Biochemist: What surface of the target does this nanobody cover?

Structural biologist: An exposed strand edge and the neighboring helix of a halobacterial output domain-containing protein from Natrialbaceae. Every structure and binding effect we discuss is a model's prediction, not an experimental finding.

Biochemist: The target sequence is: MNTEHLEYEWSETPPSIAIIEAIASLENCPSTELGPTHGIVLSDTIDPEALDRLVTTGESVSVAFSVGEYDVKLTEKMLLVRDT

The starting nanobody is: QVQLVESGGGLVQAGGSLRLSCAASGRTSSIKTMGWYRQAPGKQRELVAAITSNGYTKYGDFVKGRFTISRGNAKNTVYLQMNSLSVEDTAVYYCAASEFIMIGLGFDNPELYDYWGQGTQVTVSS

The predicted pose of the binder on its target:
């Protein structure tokens, strides 16, 4: 693992926020517009606070789900997002 | 279908610089991550640098600040500025692209990259 913090760190940005930012990038809009304008609300699919605690506690955990038209997979070490 | 074409490789003296370019063509709207891997003889491919469409980047540990990845204006081109080159940097450099936005160890997993260029040779002479 890279120790120079050149990679994304969950302690700096919670997984739930990283997911929203990635999806907003795919929608070409600000993250604040996902709910009001695009109807994409992470909490409709999964509890963001619980997700953040689960992934950041240092366990070997993998979480996969869909929100809107996007597939999301994340662990404590990576996030993958793509549209379907 | 996406095609990746590398350019800018060649022979350079140690301490020198090269700039690699990779241009994507075809159905490029699905590409969310582009980057560079390298493979020296007898070694496995390893991540050099990658950048996502939303600006996330990762560099291989061996880069140590010597290389910089950047995107072109059209987002279908990436550049790798390689400075302070040494003999250990001699390898075939491959452009790679993925339909995923990635963070963390996703960048280091070549199985997540859907498209690969033919490679460009970089040779650093002492």
């Amino acid at each position: 693992m890279n120790t120079e913090h050149l990679e994304y760190e969950w302690s700096e940005t919670p997984p739930s926020i990283a997911i929203i930012e990635a999806i907003a990038s795919l929608e070409n809009c600000p993250s604040t517009e996902l709910g009001p304008t695009h109807g994409i609300v992470l909490s409709d699919t999964i509890d963001p606070e619980a997700l953040d605690r689960l992934v950041t506690t240092g366990e070997s955990v993998s979480v996969a789900f869909s929100v809107g038209e996007y597939d999301v997979k994340l662990t404590e070490k990576m996030l993958l997002v793509r549209d379907t | 279908q996406v095609q990746l074409v590398e350019s800018g490789g060649g022979l350079v003296q140690a301490g020198g610089s090269l700039r690699l370019s990779c241009a994507a063509s075809g159905r490029t709207s699905s590409i969310k991550t582009m980057g560079w891997y390298r493979q020296a003889p007898g070694k496995q491919r390893e991540l050099v640098a990658a950048i996502t469409s939303n600006g996330y980047t990762k560099y291989g540990d061996f880069v140590k600040g010597r290389f910089t990845i950047s995107r072109g204006n059209a987002k279908n081109t990436v550049y790798l500025q390689m400075n302070s080159l040494s003999v250990e940097d001699t390898a075939v450099y491959y452009c790679a692209a993925s339909e995923f936005i990635m963070i963390g160890l996703g960048f280091d997993n070549p199985e997540l990259y859907d498209y690969w260029g033919q490679g460009t040779q970089v040779t650093v002479s002492s």

With each chain numbered sequentially, not by antibody convention, how do they meet?

Structural biologist: The nanobody's CDR3 loop runs along the strand. Its Ile101, Ile103 and Leu105 form backbone hydrogen bonds with target Val81, Leu79 and Lys77, respectively, while its Phe100, Met102 and Leu112 gather around target Leu80.

Biochemist: What happens with serine in place of Glu99 and leucine in place of Gly104, both in CDR3?

Structural biologist: That mutant is a poorer predicted binder, so the starting design stays. Glu99 only grazes target Val81 and Arg82, and Gly104 brushes target Lys77 and Met78. The mutant has no reliable placement. Leucine may crowd the strand, but the mutations' effects cannot be separated.

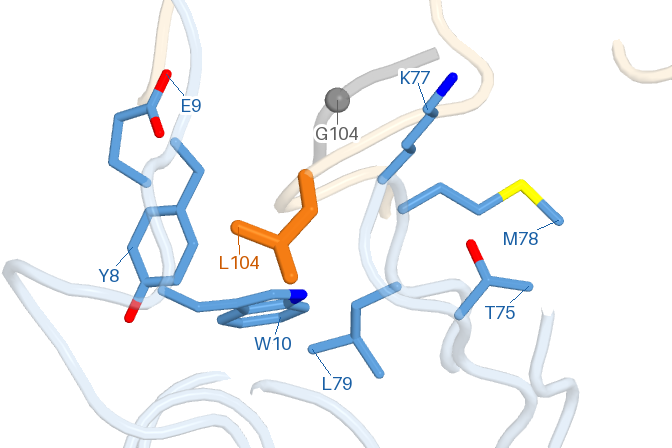
Leucine in place of Gly104, overlaid on the earlier pose near target Lys77 and Met78, with the old residue gray, the new orange and target residues blue. Only one of the repeated predictions is pictured each time, with dashes for its possible hydrogen bonds; the text goes by what most predictions agree on, which may be fewer bonds.

Biochemist: And arginine in place of Tyr56 in CDR2, with tyrosine in place of Phe100?

Structural biologist: The calculation favors this pair, which becomes the best design so far. The pose shifts, and Tyr100 adds target Val81 to phenylalanine's contacts with Leu80 and Arg82. Arg56 gives up tyrosine's contact with target Tyr8 and finds no steady partner here. Either mutation could account for the gain.

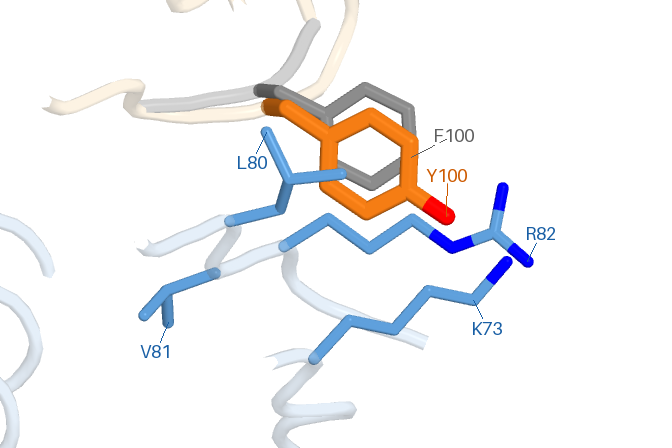
Tyrosine in place of Phe100, beside target Leu80, Val81 and Arg82.

Biochemist: From there, what about aspartate in place of Tyr100 and leucine in place of Met102?

Structural biologist: It is predicted to bind much more weakly. Both original side chains lie against target Leu80, and the mutant cannot be placed with confidence. A short, charged aspartate probably covers that hydrophobic patch poorly, though leucine's branching may also matter.

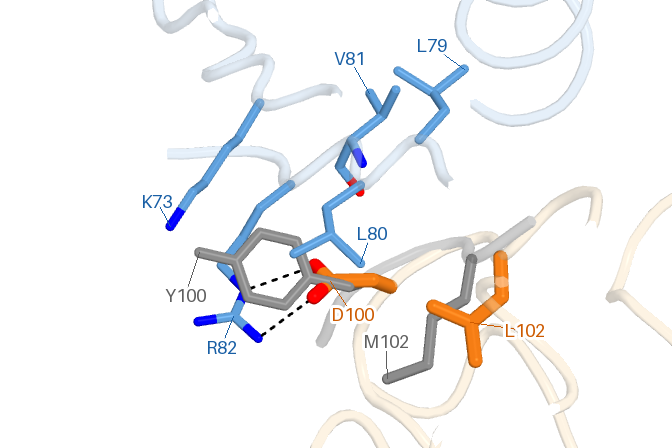
Aspartate in place of Tyr100 and leucine in place of Met102, near target Leu80 and Arg82.

Biochemist: Take threonine in place of Lys32 in CDR1, with aspartate in place of Ile101.

Structural biologist: By the model, that is far less likely to bind. Lys32 and Ile101 both touch Leu26 on the target helix, and no dependable arrangement emerges without them. Burying a carboxylate beside leucine is a plausible cost, but neither mutation is isolated.

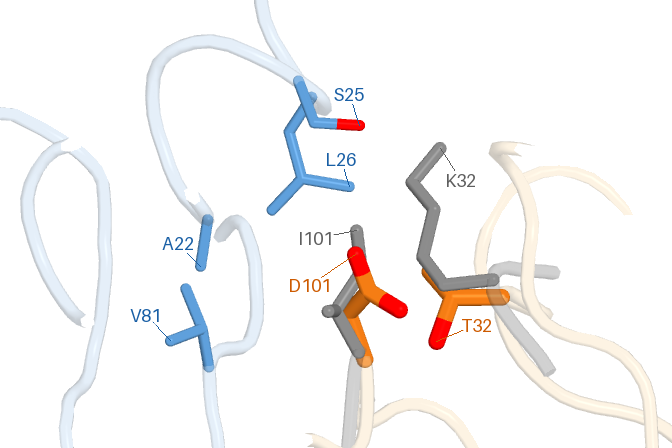
Aspartate in place of Ile101 and threonine in place of Lys32, near target Leu26 and Val81.

Biochemist: How does glutamate in place of Tyr100 do alone?

Structural biologist: It is strongly disfavored by the calculation. Tyrosine spans target Leu80, Val81 and Arg82, whereas the mutant's position is uncertain. One might expect glutamate to pair with that arginine, but charge apparently cannot replace the ring's broad surface.

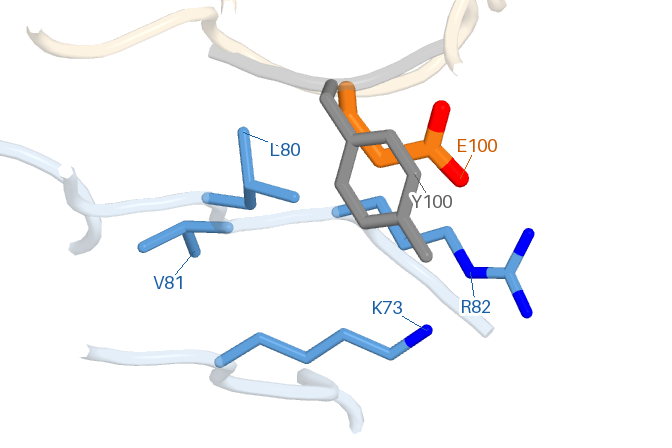
Glutamate in place of Tyr100, overlaid on the earlier pose beside target Leu80 and Arg82.

Biochemist: What about methionine in place of Ile101?

Structural biologist: This mutant is predicted to bind much more tightly and is now the best design so far. In its parent, Ile101 meets the target helix only at Leu26. Methionine also reaches Ala22 and keeps the backbone bond to target Val81. Its longer, unbranched side chain seems to fill the space between helix and strand better.

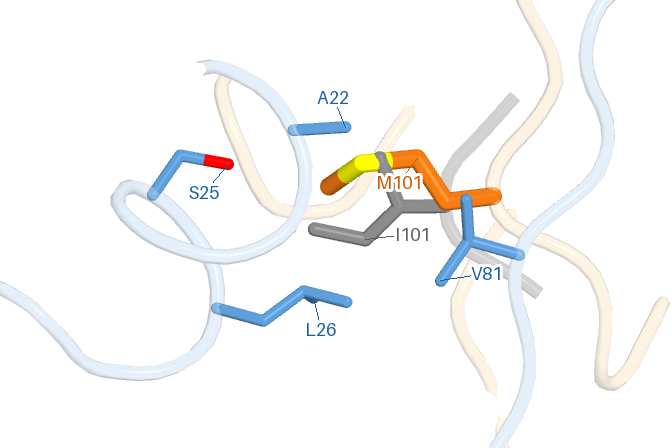
Methionine in place of Ile101, with target Ala22, Leu26 and Val81.

Biochemist: On that background, serine in place of Tyr100?

Structural biologist: A far poorer predicted binder. Without the ring lying across target Leu80 through Arg82, the model finds no convincing fit. Serine is neutral, which suggests that losing bulk is costly even without adding charge.

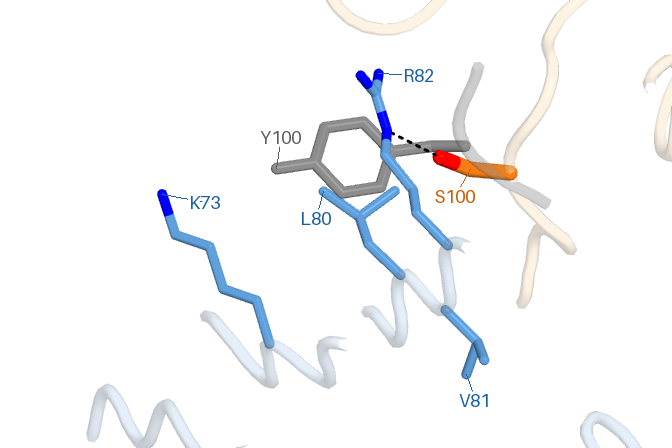
Serine in place of Tyr100, near target Leu80, Val81 and Arg82.

Biochemist: And threonine in place of Arg56, together with glutamate in place of Tyr100?

Structural biologist: The calculation heavily disfavors it. Arg56 has no stable contact to lose, while Tyr100 covers the target strand. The new contacts are unresolved, but glutamate's earlier result suggests it could explain the drop by itself.

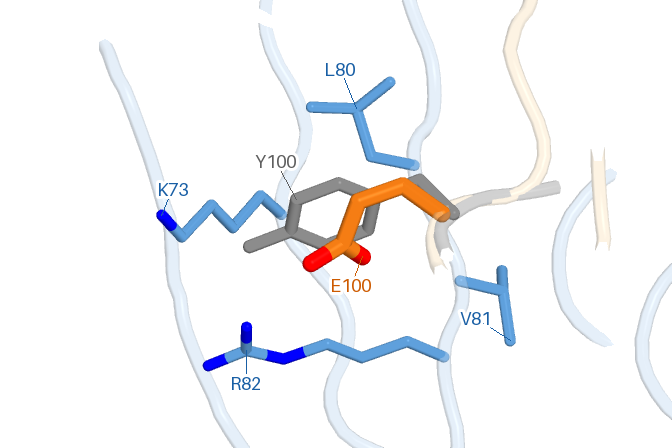
Glutamate in place of Tyr100, superimposed on the earlier pose near target Leu80, Val81 and Arg82.

Biochemist: Suppose we have valine in place of Met101 and valine in place of Gly104.

Structural biologist: Predicted binding is much weaker, with no trustworthy pose. Valine may be too short to match methionine's reach to target Ala22, or too bulky where glycine skims target Lys77 and Met78, or both.

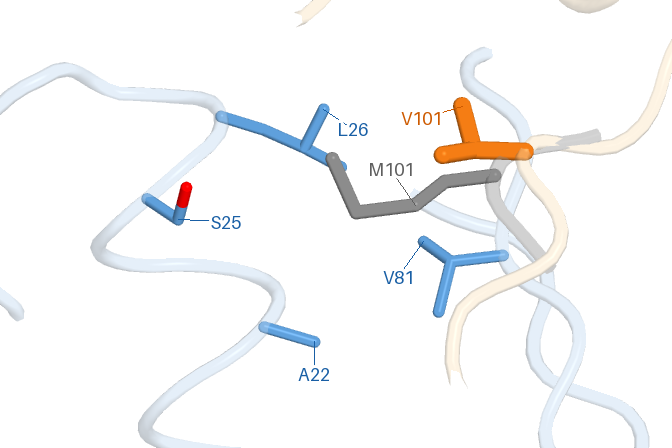
Valine in place of Met101, near target Ala22 and Leu26.

Biochemist: What if valine in place of Met101 comes with methionine in place of Gly104?

Structural biologist: That is also a much poorer predicted binder. Val101 keeps target Leu26 and the Val81 bond but loses Ala22. Unlike glycine, Met104 settles against target Tyr8, Trp10 and Lys77 through Leu79, with a backbone bond to Leu79. The pose shifts: nanobody Glu99 gains a salt bridge to target Arg82, and Ile103 reaches target Ala22. However, nanobody Lys32 and Asn54 leave the helix, and Leu105 loses its bond to target Lys77. The added contacts apparently do not repay those losses.

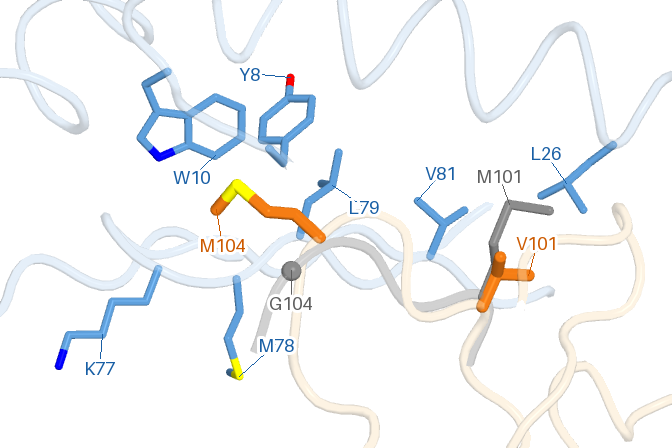
Methionine in place of Gly104 and valine in place of Met101, with target Tyr8, Trp10, Leu26 and Leu79.

Biochemist: Over in CDR2, asparagine in place of Thr52?

Structural biologist: Predicted binding is essentially unchanged, so threonine stays. Neither side chain consistently touches the target. Elsewhere, nanobody Lys32 gains contact with target Arg82, while Asn54 loses its packing and hydrogen bond with target Ser25, perhaps an even trade.

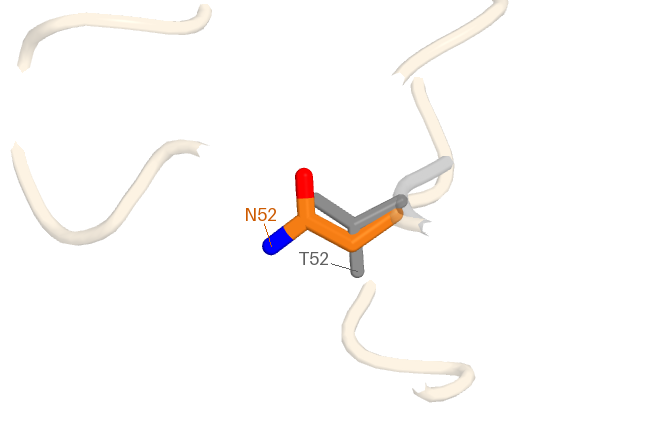
Asparagine in place of Thr52, with no target residue close enough to draw.

Biochemist: How about glutamate in place of Tyr100 with tyrosine in place of Leu105?

Structural biologist: Binding is far less likely, by the model. Tyr100 covers target Leu80 and Leu105 holds target Lys77, but their replacements cannot be located reliably. Since glutamate alone is so disfavored, we learn little about Tyr105.

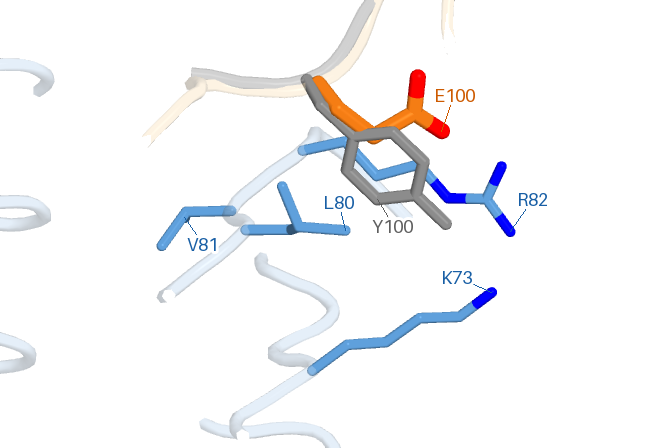
Glutamate in place of Tyr100, laid onto the earlier pose by target Lys73, Leu80 and Arg82.

Biochemist: And just asparagine in place of Gly104?

Structural biologist: It is predicted to bind far more weakly. Where glycine hardly touches, asparagine contacts target Tyr8 and Met78 and hydrogen-bonds to the backbone of Lys77 and Leu79. Nanobody Ile103 and Leu105 gain contacts with target Ala22 and Met78, respectively. Yet Leu105 again loses its backbone bond to Lys77. I infer that glycine's small size or flexibility lets the loop maintain that pairing.

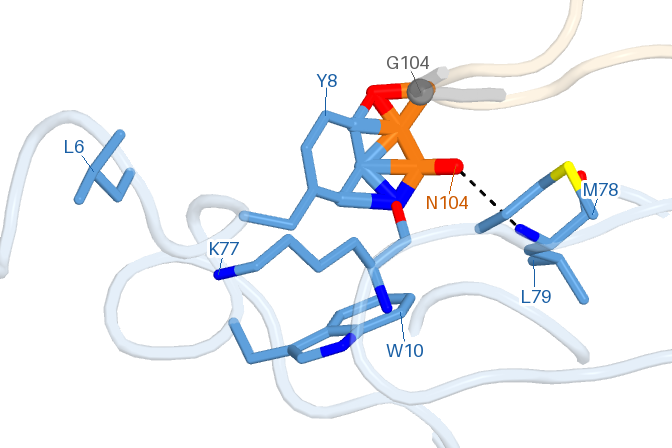
Asparagine in place of Gly104, among target Tyr8, Lys77, Met78 and Leu79.

Biochemist: What comes of glutamine in place of Glu99 and tyrosine in place of Met101?

Structural biologist: A better predicted binder, which becomes the best design so far. Gln99, like glutamate, only brushes target Val81 and Arg82. Tyr101 retains the helix contacts and backbone bond, and now also rests against target Val81. Fuller packing is a plausible cause, although glutamine may contribute.

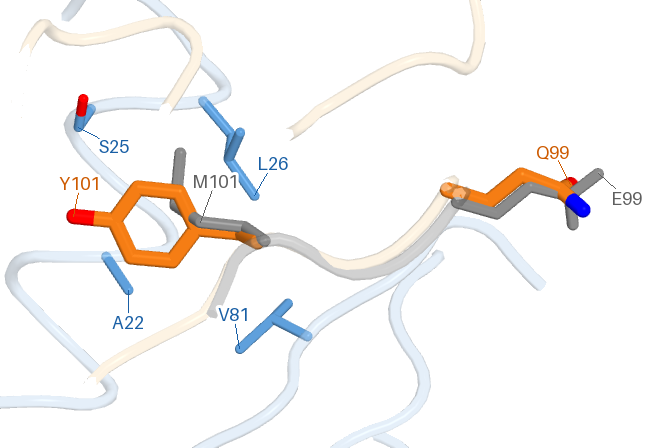
Tyrosine in place of Met101 and glutamine in place of Glu99, with target Ala22, Leu26 and Val81.

Biochemist: With those kept, what about phenylalanine in place of Tyr100?

Structural biologist: The calculation has no real preference, and tyrosine stays. Phenylalanine keeps target Leu80 and Arg82 but drops Val81. Here the ring appears to matter more than its hydroxyl.

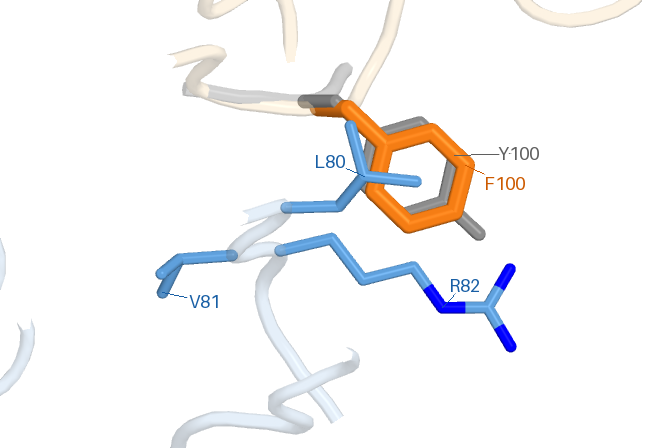
Phenylalanine in place of Tyr100, beside target Leu80, Val81 and Arg82.

Biochemist: And lysine in place of Gln99, with tyrosine in place of Met102?

Structural biologist: That mutant is sharply disfavored by the calculation, and its placement is uncertain. Gln99 lies near target Arg82, which might repel lysine. Met102 leans on target Leu80, where a rigid ring might not fit. Either could be responsible.

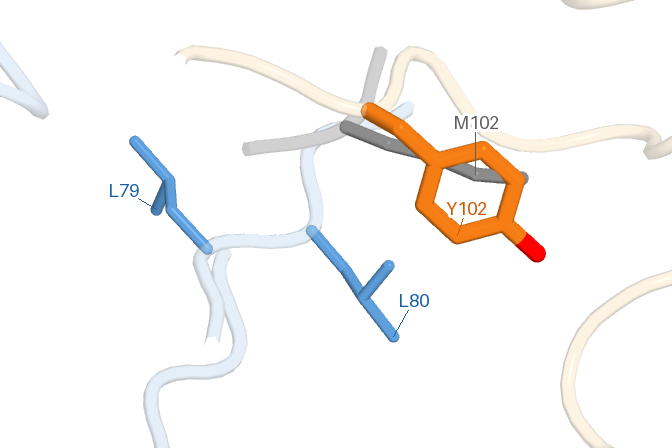
Tyrosine in place of Met102, near target Leu79 and Leu80.

Biochemist: Which design is best overall?

Structural biologist: The one with arginine in place of Tyr56, glutamine in place of Glu99, and tyrosines in place of Phe100 and Ile101. It is a far better predicted binder than the start, with a confidently modelled interface. Its sequence is: QVQLVESGGGLVQAGGSLRLSCAASGRTSSIKTMGWYRQAPGKQRELVAAITSNGRTKYGDFVKGRFTISRGNAKNTVYLQMNSLSVEDTAVYYCAASQYYMIGLGFDNPELYDYWGQGTQVTVSS

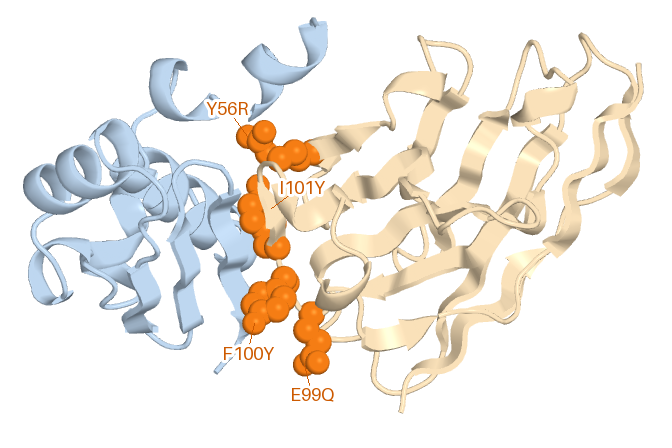
The whole final complex, with the target pale blue, the nanobody pale orange and side chains that differ from the start as orange spheres.

Biochemist: So what does this target want from a binder?

Structural biologist: The predictions favor a CDR3 that pairs with the target strand through the backbone of positions 101, 103 and 105. They favor an aromatic ring at 100 over target Leu80 and Arg82, and a large, mostly nonpolar side chain at 101, such as methionine or tyrosine, reaching target Ala22 and Leu26. Nanobody Met102 and Leu112 complete the cover of Leu80. In the final model, nanobody Lys32 and Arg56 form salt bridges with target Asp83 and Glu9, though their value is not isolated.

The predictions argue against small or acidic residues at 100 and, from paired mutations only, aspartate or valine at 101. They also favor keeping glycine at 104, where extra contacts can come at the expense of backbone pairing.